The target was a bacterial Crp/Fnr family transcriptional regulator.

Target sequence: MFQIATYENYPDGTVIFTEGSHGDWIYVVDEGSVEIFRTVNGKEIVVALMKEGEIFGEVAYITKGERTASARTVGDTVVGIIDRNFFDQEYNQLSDNFRMVLKTMASRLRAATDSLVKYQAGGDS

Starting minibinder sequence: QESKLLKLFKKGKSIFIRFFRFYANIFQKVLKVIEKHGDDDDDKKKELKEMIKLAKLMIKLLKNQ

Modelled complex:
Amino acid sequence: MFQIATYENYPDGTVIFTEGSHGDWIYVVDEGSVEIFRTVNGKEIVVALMKEGEIFGEVAYITKGERTASARTVGDTVVGIIDRNFFDQEYNQLSDNFRMVLKTMASRLRAATDSLVKYQAGGDS
Amino acid sequence: QESKLLKLFKKGKSIFIRFFRFYANIFQKVLKVIEKHGDDDDDKKKELKEMIKLAKLMIKLLKNQ
Repeated sequence: MFQIATYENYPDGTVIFTEGSHGDWIYVVDEGSVEIFRTVNGKEIVVALMKEGEIFGEVAYITKGERTASARTVGDTVVGIIDRNFFDQEYNQLSDNFRMVLKTMASRLRAATDSLVKYQAGGDS
Repeated sequence: QESKLLKLFKKGKSIFIRFFRFYANIFQKVLKVIEKHGDDDDDKKKELKEMIKLAKLMIKLLKNQ
């Protein structure tokens, strides 16, 4: 059974976490929206927009690393924080092959999105 | 409020289906940008195509559990 540890209400424009920070909580959007973005040379490049029912923040958990992007609310937003013990159990019940594939894809997301940053910055940066 | 999220995530496998769907969408977006800008890095394009195929396979396998 899916479990939410707590809900947080955020006004428009709230930064939930920042690229490079430590933290591996996983969120689900309950109401509103969250944009996932990277910042390069002072420019913010939106990678994705997370809508109701969509999950974000899992990359740091899966890779056991830093946040690879920032998250900011778009409009007044309610997020649920997924219960850590519940998610640990679900993740550890996956086969080794499923976890390996998740790790591989999550680890490659940052490098993949570098192309978005490069071309949205308007040149060969 | 909780009832809406509970309906959405009653089965734990739907969490991981959503991860793979999101990753496939991001990889597809990147591939389209690379192709639009004429980038000739064939190895990167091949890797992205393989990741998209793999993500779709993982979704199919999870749905069949």

Every structure and binding effect described here came from computation, not from measurement.

The first candidate put G12→D, V30→K and L62→F into the starting binder, which served as the template, the best design so far. G12 had grazed target E90, V30 had rested against target A112 and L116, and L62 against target F98. With these edits, predicted affinity fell sharply, and they were dropped. D12 found no stable partner, K30 lay among target L109, T113 and L116, and F62 reached target L94 as well as F98. A charge on that largely nonpolar patch around K30 may have been costly, though no edit was tested alone.

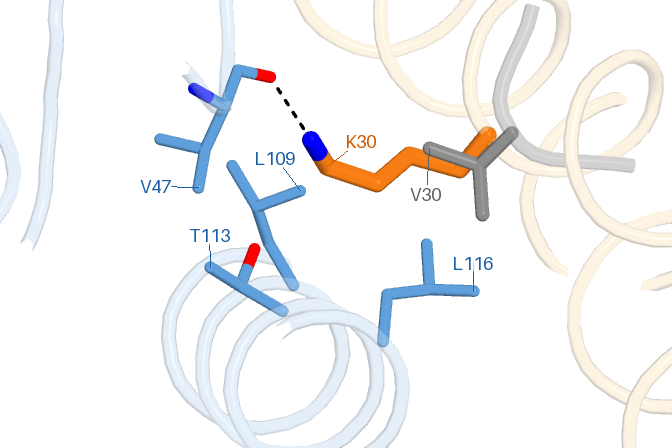
V30→K near target V47, L109, T113 and L116, with the old binder laid onto the new pose, the old side chain gray, the new one orange and the target's residues blue. Dashes in these pictures mark polar contacts in a single prediction; a bond that most other predictions lack is treated as absent in the text.

Next came R18→Y, I34→L and L48→E. R18 had brushed target G53 and I55, I34 had leaned on target S115, and L48 had just reached target A112. In simulations of the complex, this candidate was predicted to bind far less favorably than the template. It could not be placed reliably, so there were no new contacts to read. One possibility is that glutamate in place of a leucine unsettled the binder's own helical packing.

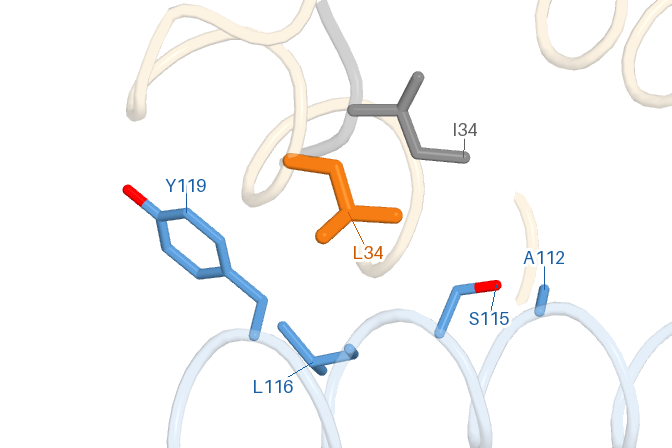
I34→L, with target A112, S115, L116 and Y119.

K10→R altered a residue with no lasting target contact, while L54→F and A55→G altered two that lay against target M105, with L54 also meeting target V101. Together they left the modelled hold about as it was, and the template stayed. R10 remained free, F54 and G55 only skimmed the target, and binder F20 and Y23 picked up nonpolar contacts. Those gains in the second helix may have offset looser packing by the third.

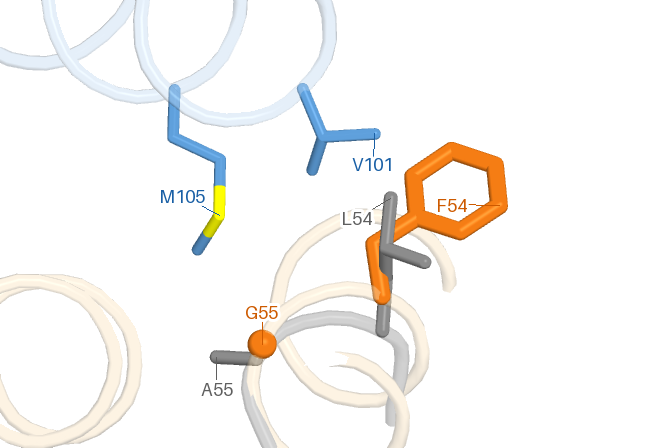
L54→F and A55→G, with target V101 and M105.

Another candidate combined L8→E, F16→L and L62→R. L8 had covered target G53, F16 had nestled among target F87, E90, Y91, L94 and L102, and L62 had met target F98. The predicted outcome for engagement was a large loss. E8 came away from the target, L16 kept only target L94, and R62 still lay on target F98. Leucine probably underfilled the space the ring had occupied, although the two new charges could also have contributed.

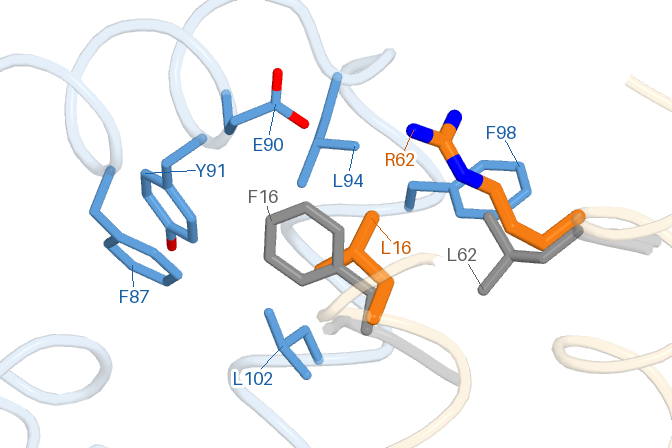
F16→L and L62→R, with target F87, E90, Y91, L94, F98 and L102.

F19→Y, L48→N and M51→E were made together. F19 had been surrounded by target I55, E58, I62, F87 and L102, L48 had grazed target A112, and M51 had rested on target M105. With these edits, affinity was expected to drop steeply. No trustworthy arrangement of the complex emerged. Burying a hydroxyl in the mostly greasy pocket around position 19 could have been expensive, as could making two nonpolar positions in the third helix polar.

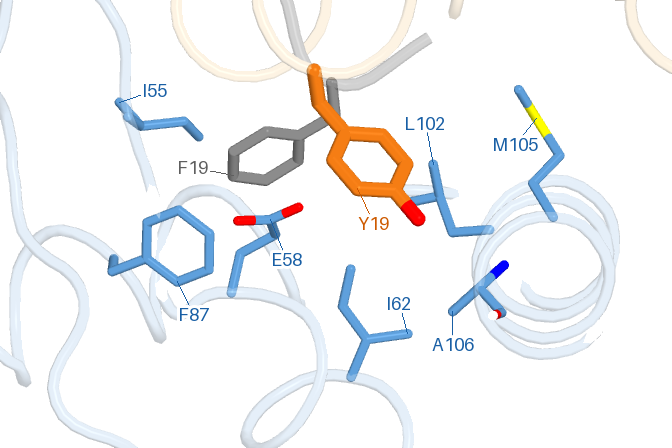
F19→Y, with target I55, E58, I62, F87, L102, M105 and A106.

F20→Y and I26→Q changed a ring that had touched target V101, L102 and M105, and an isoleucine between target V47 and L109. The candidate was computed to bind about as favorably as the template and was not kept. Y20 retained target L102 and M105 and hydrogen-bonded to the target backbone at F98, while Q26 retained target L109 and bonded to the target backbone at V47. The new bonds plausibly just repaid the cost of taking polar groups out of water.

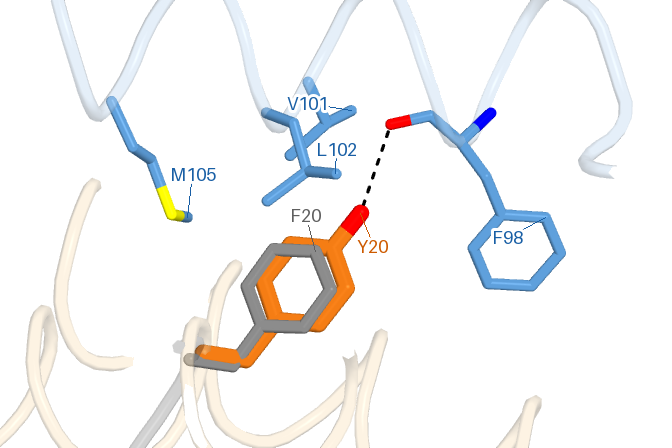
F20→Y, with target F98, V101, L102 and M105.

The following candidate carried I15→W, V33→T and H37→I. I15 had fitted against target F2, I55 and F86, V33 against target L116 and Y119, and H37 against that same tyrosine. The edits left the predicted hold looser than the template's. W15 hydrogen-bonded to target Q3 and reached target I82, but both it and binder F9 lost target F2. Since T33 and I37 kept the old partners, the likeliest reading is that the bulky indole disturbed packing at the target's N-terminus.

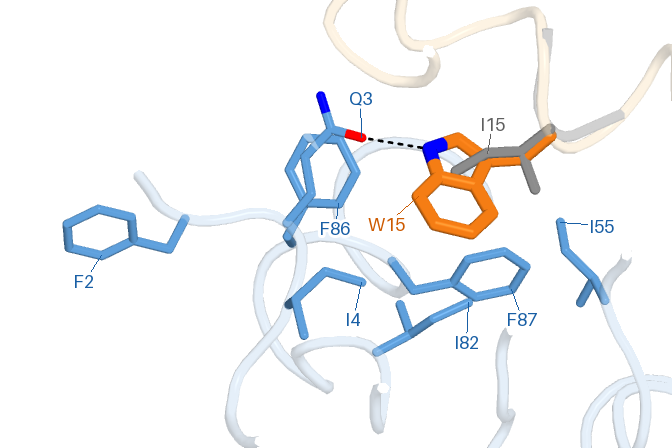
I15→W, with target F2, Q3, I4, I55, I82, F86 and F87.

D39→E, L48→M and Q65→E followed. D39 had hydrogen-bonded to target Y119, whereas L48 and Q65 had made glancing contact with target A112 and F98, respectively. The computed outcome for engagement was essentially no change. E39 lost the hydrogen bond, M48 settled more fully onto target A112, and E65 stayed marginal. Either the exposed loop bond was worth little or the extra packing made up for it.

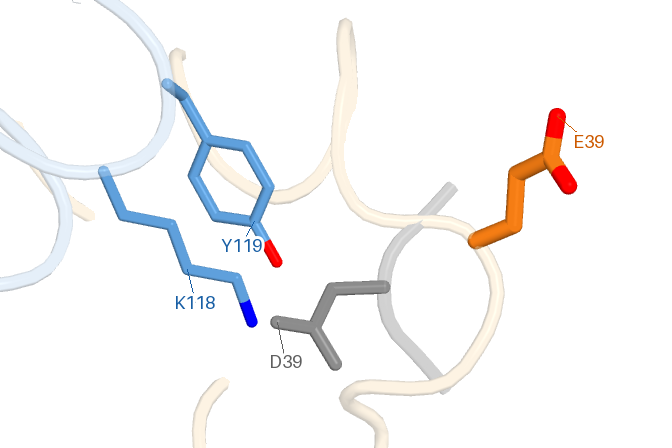
D39→E, with target K118 and Y119.

Then came F9→L, F20→D and E47→A. F9 had contacted target F2, V28 and I55, F20 had lain over target V101, L102 and M105, and E47 had formed a salt bridge with target R108. With these substitutions, predicted affinity decreased greatly, and the binder had no dependable position on the target. Aspartate at 20 was the natural suspect, because it set a short, charged group against a nonpolar surface where tyrosine had been acceptable. The missing salt bridge may have added to the damage.

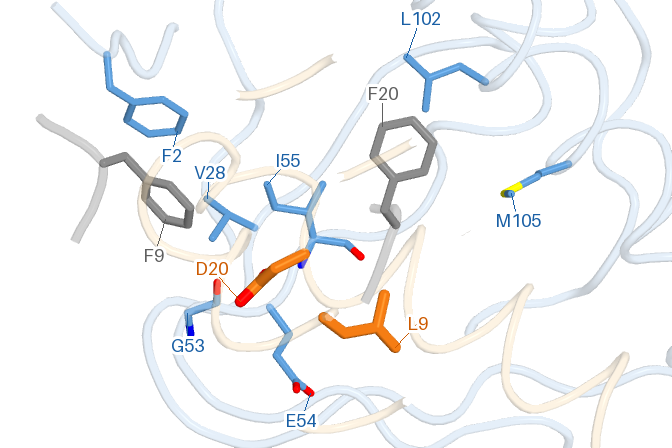
F20→D and F9→L, with the candidate laid onto the earlier design's pose, near target F2, V28, G53, E54, I55, L102 and M105.

L5→F and L8→Q both fell in the first helix, where L5 had touched target I4, Y7, V28 and D30, and L8 target G53. The modelled complex was about as favorable as the template's. F5 shifted onto target F2, V28, G53 and I55, Q8 made no lasting contact, and binder S3 and R18 gained hydrogen bonds to the target. This helix seemed able to trade one set of contacts for another.

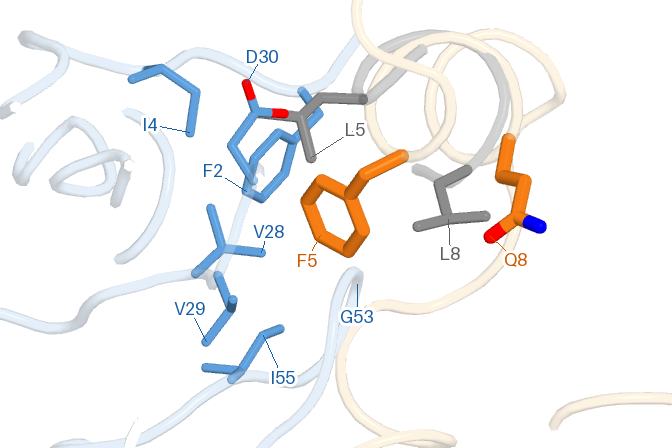
L5→F and L8→Q, with target F2, I4, V28, V29, D30, G53 and I55.

L5→M replaced the same leucine beside target I4, Y7, V28 and D30, and V33→A trimmed the valine on target L116 and Y119. The pair left the modelled grip much as before. M5 met target F2, V28 and D30, and A33 held on to target Y119 alone. Neither position appeared to demand an exact shape on this template.

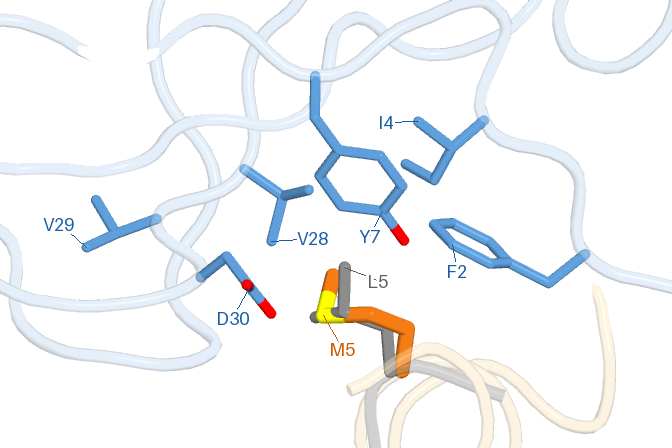
L5→M, with target F2, I4, Y7, V28, V29 and D30.

F9→I and R18→N replaced a ring that had met target F2, V28 and I55 and an arginine at the fringe of target G53 and I55. The predicted result was no real change in engagement. I9 kept only target F2, and N18 remained peripheral. The ring at 9 thus looked dispensable, which suggested that F9→L had not been the main trouble in the earlier candidate.

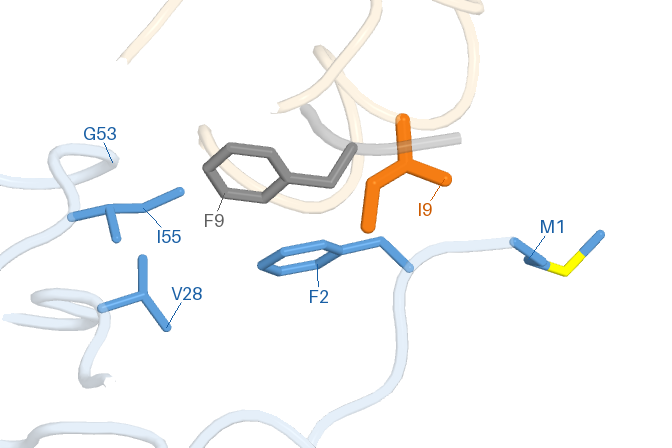
F9→I, with target M1, F2, V28, G53 and I55.

A further candidate had E2→M, I26→M and L62→I. Binder E2 had skimmed target Y7, I26 had touched target V47 and L109, and L62 target F98. With these edits, affinity was expected to stay roughly put. M2 brushed target D30, M26 exchanged target V47 for A48 while keeping L109, and the new isoleucine still met target F98. Swapping one nonpolar side chain for another at 26 and 62 presumably preserved what mattered.

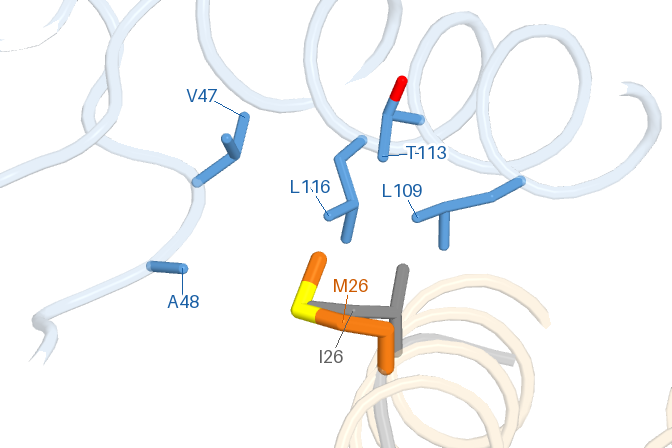
I26→M, with target V47, A48, L109, T113 and L116.

L6→E, Y23→W and V30→T were tried as a set. L6 had lightly touched target M1 and F2, Y23 had hydrogen-bonded to target E58 while lying on target M105 and L109, and V30 had met target A112 and L116. In simulations, this candidate was predicted to bind more favorably than the template, and it took over that role, carrying all three edits forward. W23 kept the tyrosine's bond and partners and added target I62, L102 and A106. T30 preserved the valine's packing and bonded to the backbone of target A112, while E6 rested on target F2. The indole probably filled the pocket better without giving up a hydrogen-bond donor, and threonine, unlike lysine earlier, brought polarity in a valine-sized shape. Their separate contributions were not resolved.

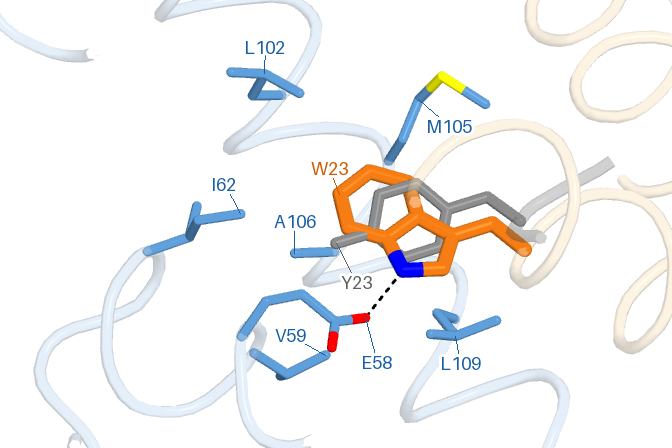
Y23→W, with target E58, V59, I62, L102, M105, A106 and L109.

On the new template, E2→L changed a residue with no settled partner, and M51→Q one that had lain against target M105 and R108. They left the computed hold about where it was and were not adopted. L2 stayed free, and Q51 kept target R108 but lost M105. A neutral polar group was apparently tolerable at this edge of the interface.

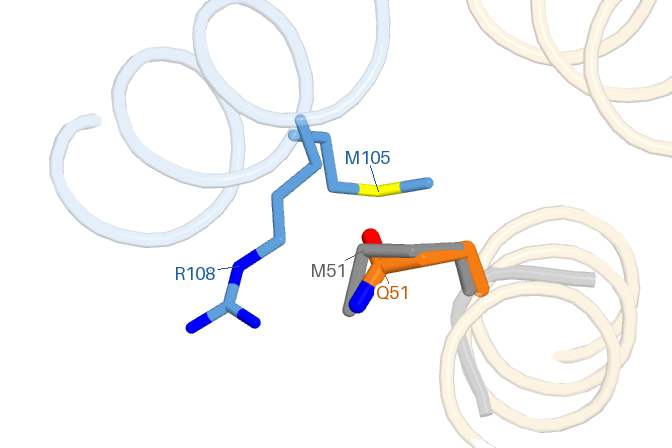
M51→Q, with target M105 and R108.

I15→K was paired with V33→N. I15 had been enclosed by target F2, I55, F86 and F87, and V33 had spanned target L116 and Y119. The modelled outcome for engagement was a heavy loss. K15 formed a salt bridge with target E90 and touched target M1 and F2, leaving the rest of the cluster, while N33 lost target Y119. The salt bridge probably could not compensate for a vacated hydrophobic pocket, though the asparagine may have shared the blame.

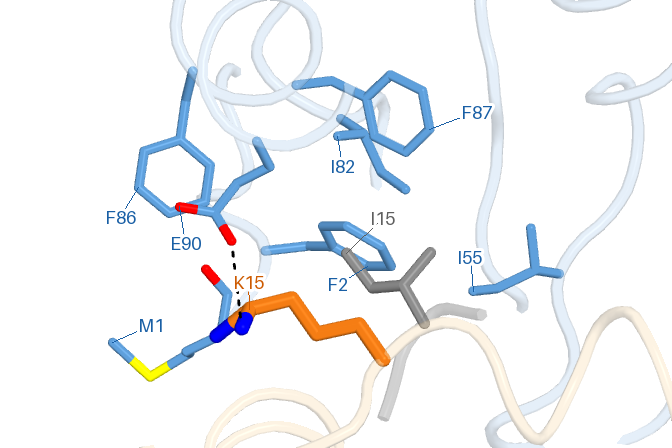
I15→K, with target M1, F2, I55, I82, F86, F87 and E90.

The next edits were L5→V, F22→G and H37→Y. L5 had contacted target I4, Y7, V28 and D30, F22 had covered target A48, M50 and E58, and H37 had leaned on target Y119. With all three in place, predicted affinity held about level, and the template stood. V5 kept target V28 and D30, G22 lost the ring's contacts, and Y37 stayed on target Y119. New hydrogen bonds from binder S3 and E6 to target D30 and Y7 may have compensated, but the contacts did not fully explain why losing a whole ring cost so little.

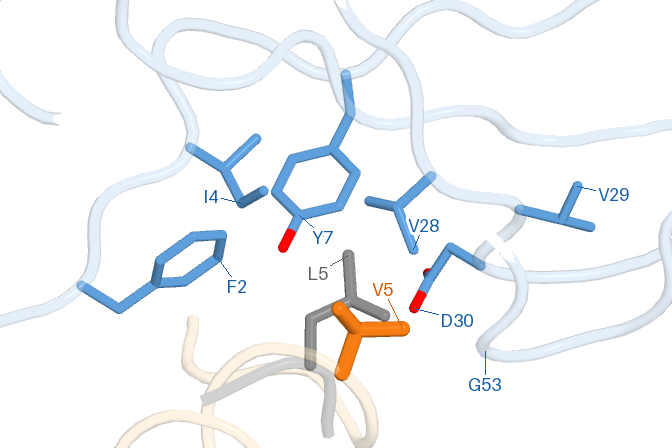
L5→V, with target F2, I4, Y7, V28, V29, D30 and G53.

E2→L and V33→A then reappeared alongside I26→R. E2 had been free of the target, I26 had sat between target V47 and L109, and V33 on target L116 and Y119. In simulations, the candidate was predicted to bind less favorably than the template. R26 kept target L109 and hydrogen-bonded to target T113 but lost V47, A33 merely grazed target L116, and L2 found no partner. Because the other two edits had appeared in neutral candidates, the charge at 26 seemed the likeliest cause, although V33→A had been tested on the earlier template.

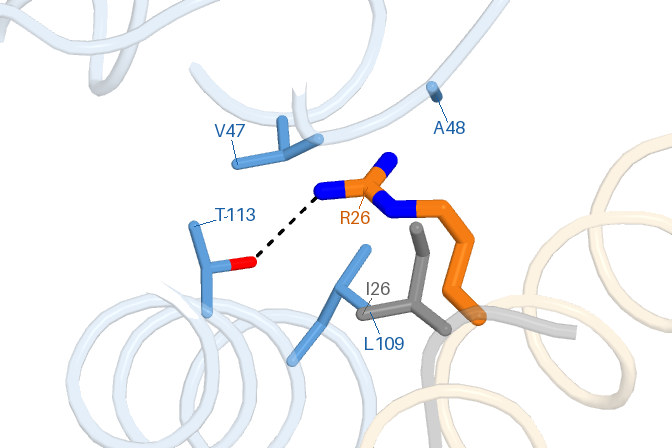
I26→R, with target V47, A48, L109 and T113.

G12→P and M58→R changed a glycine just within reach of target E90 and a methionine lying on target F98 and V101. The pair left the predicted hold tighter, and this candidate became the template. P12 sat against target E90, while R58 kept both of the methionine's partners and hydrogen-bonded to target N97. Proline may have steadied the start of the second helix without setting a like charge beside target E90, as aspartate would. Arginine's aliphatic stem apparently stood in for methionine while its tip found a polar partner. Neither edit was tested alone.

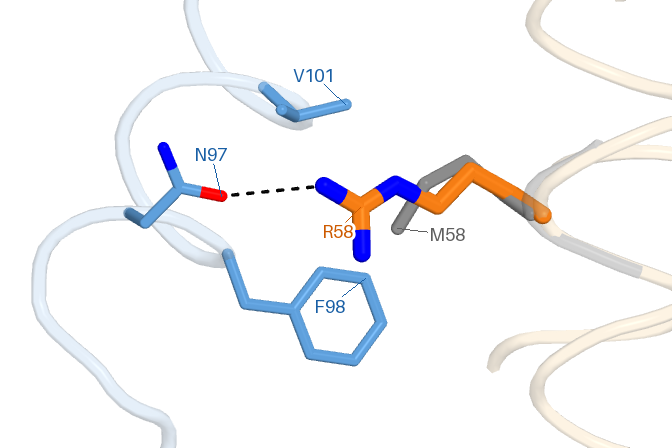
M58→R, with target N97, F98 and V101.

That candidate was the best overall. It carried L6→E, G12→P, Y23→W, V30→T and M58→R, had a confidently modelled interface, and was predicted to bind far better than the starting design.

Final sequence: QESKLEKLFKKPKSIFIRFFRFWANIFQKTLKVIEKHGDDDDDKKKELKEMIKLAKLRIKLLKNQ

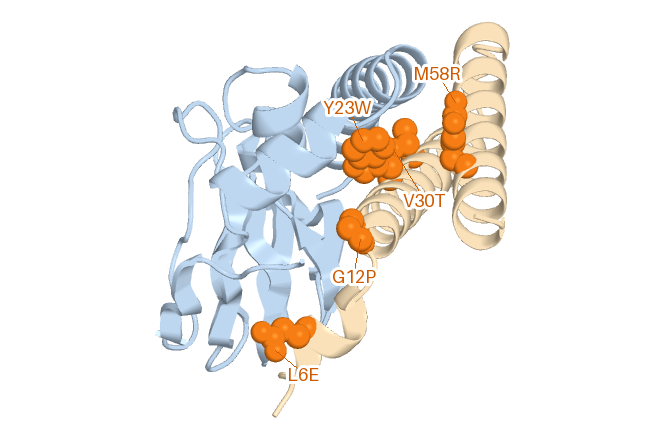
The whole final complex, with the target pale blue, the binder pale orange and the side chains that differ from the start shown as orange spheres.

Taken together, the predictions favored a binder whose second helix laid nonpolar side chains along the target's hydrophobic surface, although the grouped edits made each preference an inference. The core was a medium-sized aliphatic residue at binder position 15, phenylalanines at 16 and 19 around target F87, an aromatic ring at 20 against target L102 and M105, and tryptophan at 23, filling its pocket while bonding to target E58. Farther along, the predictions favored an uncharged residue at 26 and a compact one at 30, with threonine able to reach the backbone of target A112. Proline at 12 and arginine at 58 suited the rim, and the best design had salt bridges from binder K4 to target D30 and E52 and from binder E47 to target R108.

Binder positions 5, 9, 22, 54 and 55 tolerated substitution in at least some combinations. The changes to avoid were those seen in candidates with weaker predicted binding: charge at 15, 20, 26 or 30, great bulk at 15, a smaller side chain at 16, and possibly a hydroxyl at 19 or a polar residue at 48. New hydrogen bonds accompanied predicted gains where the edited side chain also kept its existing nonpolar contacts.